The target was Protein NATD1 from Meloidogyne.

Target sequence: MCNNKMLNFYTSKLSTGNNGYRILIEMASRIVEHNIKNLFFFIRLADKNQAILEYKKLPNQILELYHTEVPKEFGGKGIAKDLVKGAFRYCIDNNYKIYPTCSYVQKYSKDLATEEEKKIVVTDLK

Starting minibinder sequence: SIVEYLKELIEIYMQRLFSFIERNGGYYFNEDDDDDENAAKYREFRRLREIILRLTSLLEYYSQ

Computed backbone of the complex, before any changes:
Amino acid sequence: MCNNKMLNFYTSKLSTGNNGYRILIEMASRIVEHNIKNLFFFIRLADKNQAILEYKKLPNQILELYHTEVPKEFGGKGIAKDLVKGAFRYCIDNNYKIYPTCSYVQKYSKDLATEEEKKIVVTDLK
Amino acid sequence: SIVEYLKELIEIYMQRLFSFIERNGGYYFNEDDDDDENAAKYREFRRLREIILRLTSLLEYYSQ
Repeated sequence: MCNNKMLNFYTSKLSTGNNGYRILIEMASRIVEHNIKNLFFFIRLADKNQAILEYKKLPNQILELYHTEVPKEFGGKGIAKDLVKGAFRYCIDNNYKIYPTCSYVQKYSKDLATEEEKKIVVTDLK
Repeated sequence: SIVEYLKELIEIYMQRLFSFIERNGGYYFNEDDDDDENAAKYREFRRLREIILRLTSLLEYYSQ
């Protein structure tokens, strides 16, 4: 049984010539990485660009997600959504709550978040 | 040919990378995690990705 839709997508792209290999590199680059020390999540992009989601640690196991930035030439590709999904997963895995003060994360929390993700969103600080 | 060989290697390493991601991360990898197992996972993820990038650069060079 094939369990990996990404693998099937990549193997189909290998048959499309050199453009397919660039797509594979971009997809392999779409993995969210987390710099725990400097408090940001990021995705490495082409030409040494990156998309970034910055946060602050607040008391009581809360992360304030305050800044999301995707380079203009990479906009509209779901990169900010991928960043936020990674940050939510990290917070769920590590028992943090999310205080969204960045407009994109606020929109994600309202319009796109799963029920599991919504449970960790806080809108006021106690 | 060199080109066909490189295509085969890229496919092998892409399969390894995505299998590794599915087993170990899925959504994110912690860069500076002080847990030894998580740090090893990040290093292997980086290693597989770098190999693919290098193979792809070679493929572009030899395909010209």

All structures and binding changes described here were predicted by a computational model, not measured.

The first candidate changed N to V at binder position 30, and was predicted to perform worse against the target than the baseline, here the starting design. In the binder's strand, N30 had hydrogen-bonded to target H34 and rested against target I36. Valine has no side-chain group for such a bond, a possible cost, but the candidate could not be placed reliably on the target.

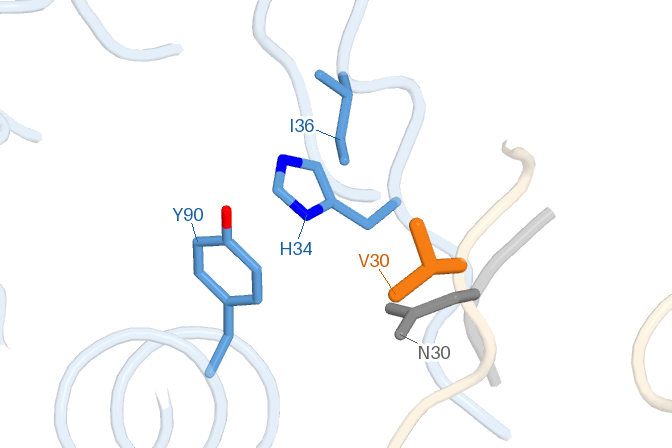
N to V at position 30, with the old side chain gray, the new one orange, and target H34, I36 and Y90 blue. The close-ups each come from a single predicted structure, whose polar contacts are dashed; some don't hold up in repeat predictions, and the text doesn't count them.

Changing Y to M at position 28 was flagged as probably binding far more loosely than the baseline. This strand tyrosine had lain against target V32, R89 and Y90 and hydrogen-bonded to target D93. No dependable pose emerged for methionine, suggesting that the ring, its hydroxyl or both had helped anchor the strand.

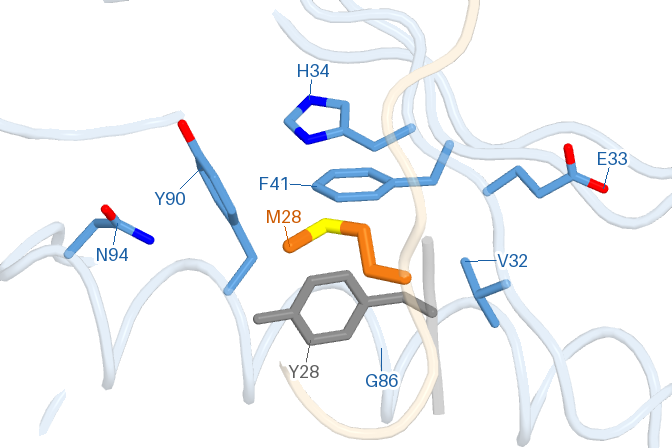
Y to M at position 28, with target residues including V32, H34 and Y90.

Introducing F to N at position 29 was expected to make binding far weaker. Binder F29 had covered target I31 while its backbone paired with target V32 and H34. The new placement was uncertain, but a small polar side chain may have left that pairing without hydrophobic support.

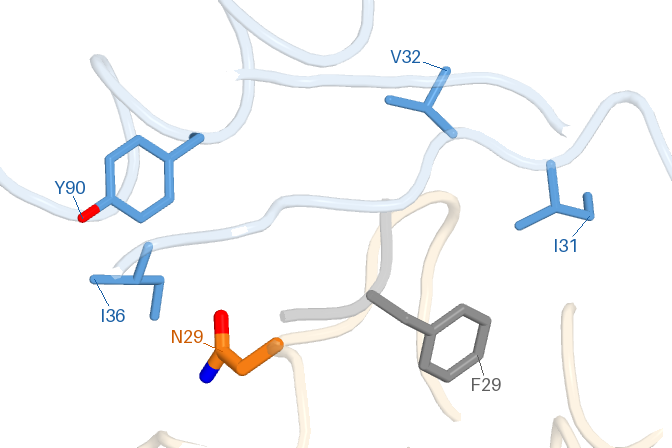
F to N at position 29, laid onto the earlier pose, with target I31, V32, I36 and Y90.

The edit F to T at position 29 produced looser predicted binding than the baseline. Threonine generally suits strands, yet it too gave no trustworthy pose. A preference for strands apparently could not replace the ring against target I31.

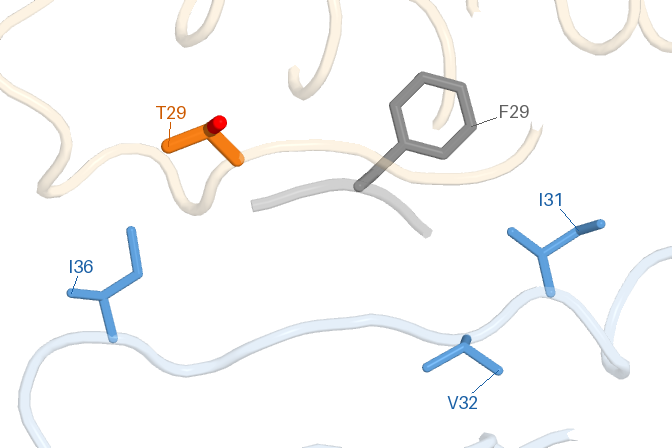
F to T at position 29, laid onto the earlier pose, with target I31, V32 and I36.

Applied to the baseline, M to E at position 14 was predicted to disfavor binding. In the binder's first helix, M14 had nestled against target Y10 and L24. The glutamate's contacts could not be established, though a charge would plausibly be costly beside those largely nonpolar side chains.

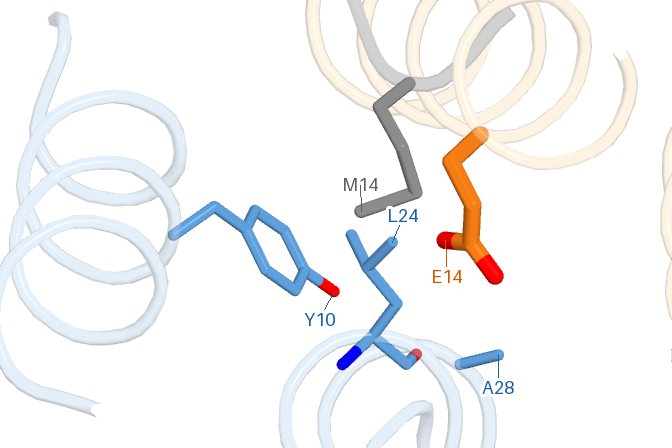
M to E at position 14, with target Y10, L24 and A28.

The candidate with E to N at position 11 performed on a par with the baseline in the model, and was not kept. In the first helix, E11 had leaned on target L14, whereas asparagine only grazed target T11. Binder K7 moved from target Y21 to L14, perhaps compensating.

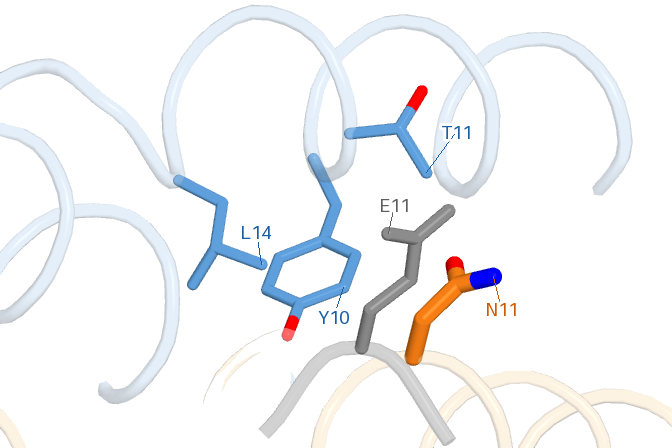
E to N at position 11, with target Y10, T11 and L14.

For N to L at position 30, the prediction was probably looser binding than the baseline. Leucine is close to asparagine in size but cannot make its side-chain hydrogen bonds. Losing the link to target H34 was therefore a possible cause, although the pose remained unresolved.

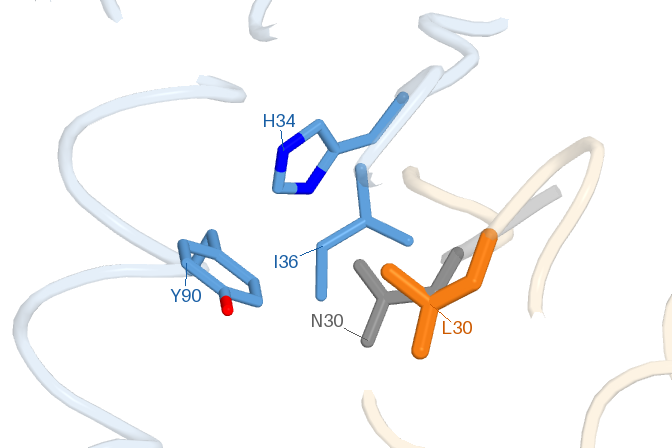
N to L at position 30, with target H34, I36 and Y90.

Adding the edit N to W at position 30 was expected to weaken binding greatly. Again the model found no convincing arrangement. Besides giving up asparagine's bond to target H34, the bulky ring may have been hard to fit beside target I36.

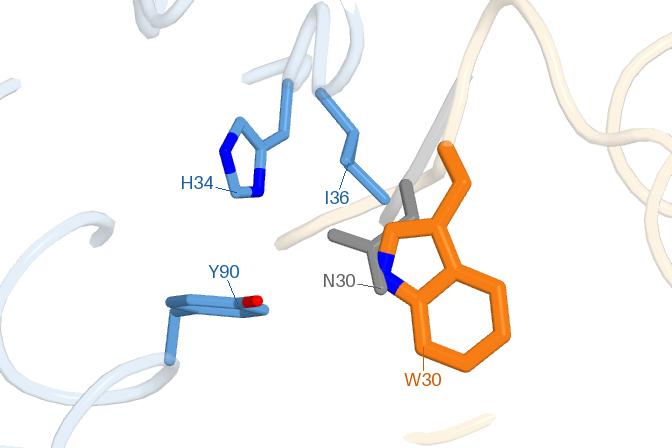
N to W at position 30, with target H34, I36 and Y90.

Compared with the baseline, still the starting design, I to V at position 21 produced far tighter predicted binding. In the first helix, I21 had pressed against target I31, which the shorter valine scarcely reached. Binder L17 now met that residue, and binder E31 gained a salt bridge to target R44, though it also approached the like charge of target E33. Trimming the side chain may have let its neighbours settle more favorably. This candidate became the baseline.

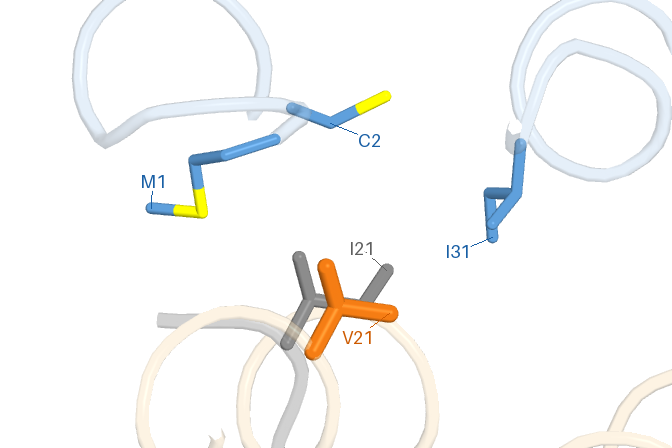
I to V at position 21, with target M1, C2 and I31.

On this new baseline, E to L at position 11 strongly disfavored modelled binding. Leucine touched target L7 and T11 instead of L14, which binder K7 and L59 picked up, while binder M14 lost target L24. The hydrophobic side chain may have drawn the helix into a poorer position, but the contacts did not clearly explain so large a drop.

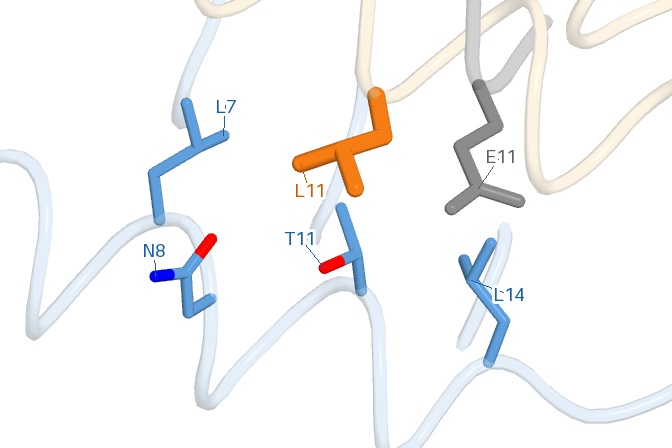
E to L at position 11, with target L7, N8, T11 and L14.

The next candidate combined F to N at position 29, N to V at position 30 and T to G at position 56, and was predicted to outperform the baseline. The pose shifted. Binder N29 hydrogen-bonded to target H34 and touched target I36 and Y90, much like the former role of N30, while V30 made a backbone bond to target H34, as F29 had. In the second helix, G56 kept little of threonine's contact with target I25, which binder I10 now reached. Binder E11 gained a hydrogen bond to target Y21, and binder Y28 lost its packing against target V32, R89 and Y90.

Both strand edits had been unfavorable alone in the starting design, so their value seemed to depend on context. No single edit could be credited, and all three were carried forward.

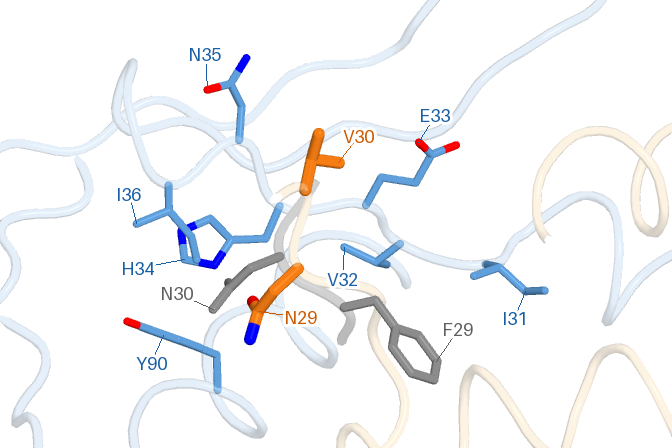
F to N at position 29 and N to V at position 30, with target residues including V32, H34, I36 and Y90.

Changing M to S at position 14 was flagged in the model as probably tighter than the baseline. In the shifted pose, methionine had spanned target L7, L24 and A28, of which serine retained only L24. However, binder F18 reached target A28, binder R49 hydrogen-bonded to that alanine's backbone, and binder E22 met target N4. A small, uncharged residue may have made room for these contacts. The edit joined the baseline.

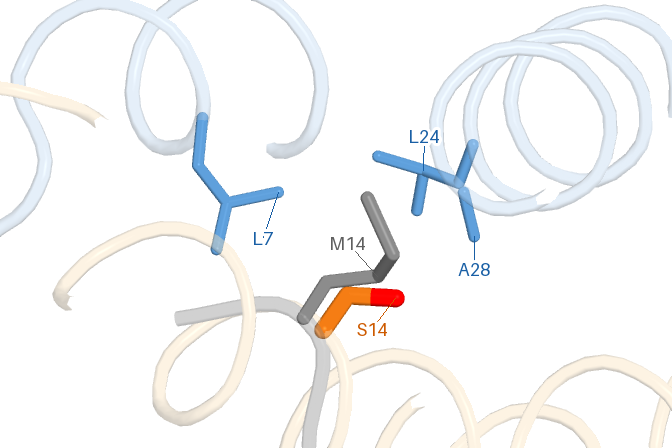
M to S at position 14, with target L7, L24 and A28.

Introducing D to E at position 36 was expected to make binding weaker. Neither residue, in the binder's second helix, held a lasting contact with the target. Among changes elsewhere, binder N29 lost its hydrogen bond to target H34, and binder F18 and Y27 lost target I31 and V32, respectively. The effect appeared indirect, and its route was unclear.

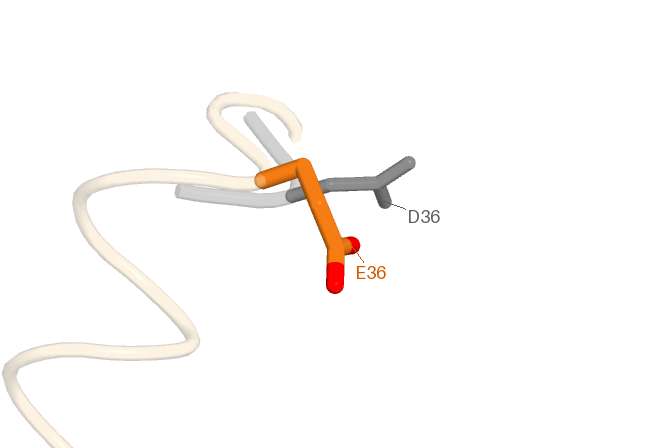
D to E at position 36, with no target residue near enough to be drawn.

The edit E to D at position 60 produced computed binding about equivalent to the baseline and was not retained. Near the end of the second helix, glutamate had no steady partner in this pose, whereas aspartate formed a salt bridge with target R22. Loss of the hydrogen bond between binder E11 and target Y21 may have offset that gain.

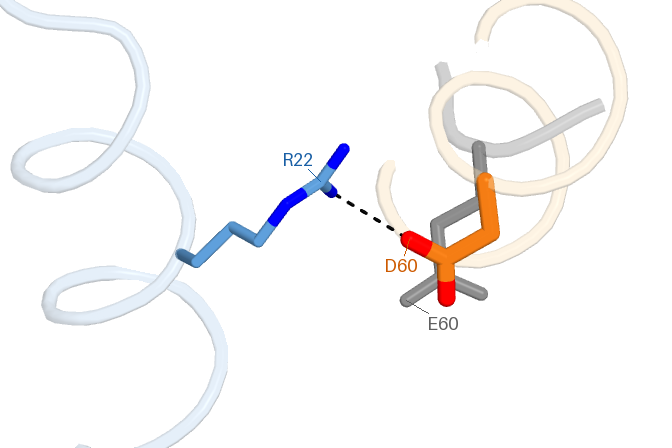
E to D at position 60, with target R22.

Applied to the baseline, E to A at position 11 was roughly neutral for predicted binding, so glutamate stayed. Alanine still touched target L14 but gave up the packing and hydrogen bond with target Y21, while binder F18 gained target Y10. As with asparagine earlier, glutamate's particular contacts seemed dispensable.

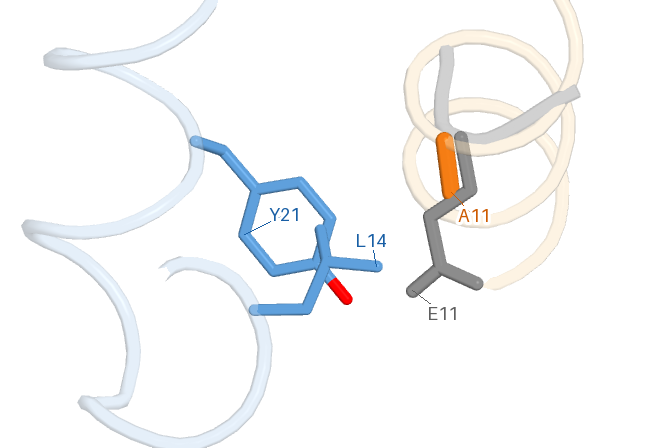
E to A at position 11, with target L14 and Y21.

The candidate with F to Y at position 45 was predicted to fare worse than the baseline. This second-helix ring stayed against target I31 and E33, and its new hydroxyl bonded to the latter. However, binder F18 lost target I31, and binder Y27 lost target Y90 and its hydrogen bond to target D93. Accommodating the hydroxyl may have disturbed more useful contacts.

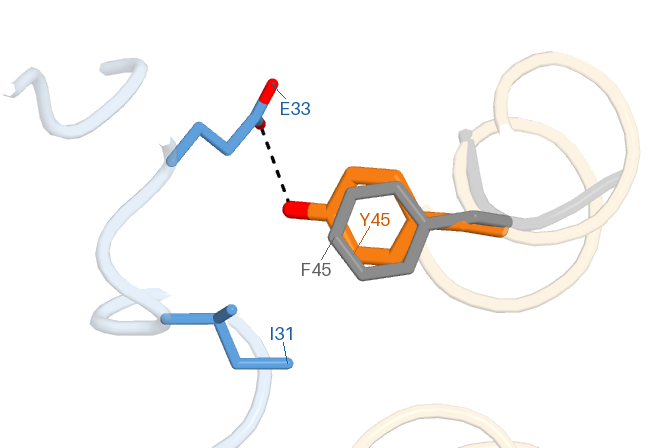
F to Y at position 45, with target I31 and E33.

The best design overall carried M to S at position 14, I to V at 21, F to N at 29, N to V at 30 and T to G at 56. Its interface was modelled with confidence, and its predicted binding was far better than that of the starting design.

Final sequence: SIVEYLKELIEIYSQRLFSFVERNGGYYNVEDDDDDENAAKYREFRRLREIILRLGSLLEYYSQ

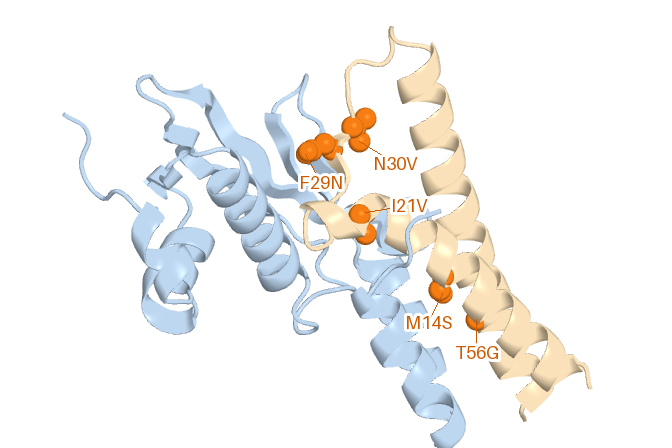
The whole final complex, with the target pale blue, the binder pale orange, and side chains that differ from the start as orange spheres.

The predictions favored a binder strand whose backbone paired with target V32 and H34, with a tyrosine reaching target R89, Y90 and D93 and an asparagine bonding to target H34. Binder Y28 and N30 first filled those side-chain roles, and Y27 and N29 finally did, suggesting that the strand had slipped by one residue, with Y28 and V30 supplying the backbone bonds. Hydrophobic binder residues I10, L17, F18, F45 and I52 covered the target surface from Y21 to I31, while binder Y42 and R49 provided hydrogen bonds around target E33 and R44.

The predictions also favored small, uncharged side chains at binder positions 14 and 21, and phenylalanine over tyrosine at 45. They argued against glutamate at 14 or 36, leucine at 11, and isolated replacements in the original strand. An added hydrogen bond or salt bridge brought no predicted benefit in itself, and had to be weighed against the contacts lost elsewhere.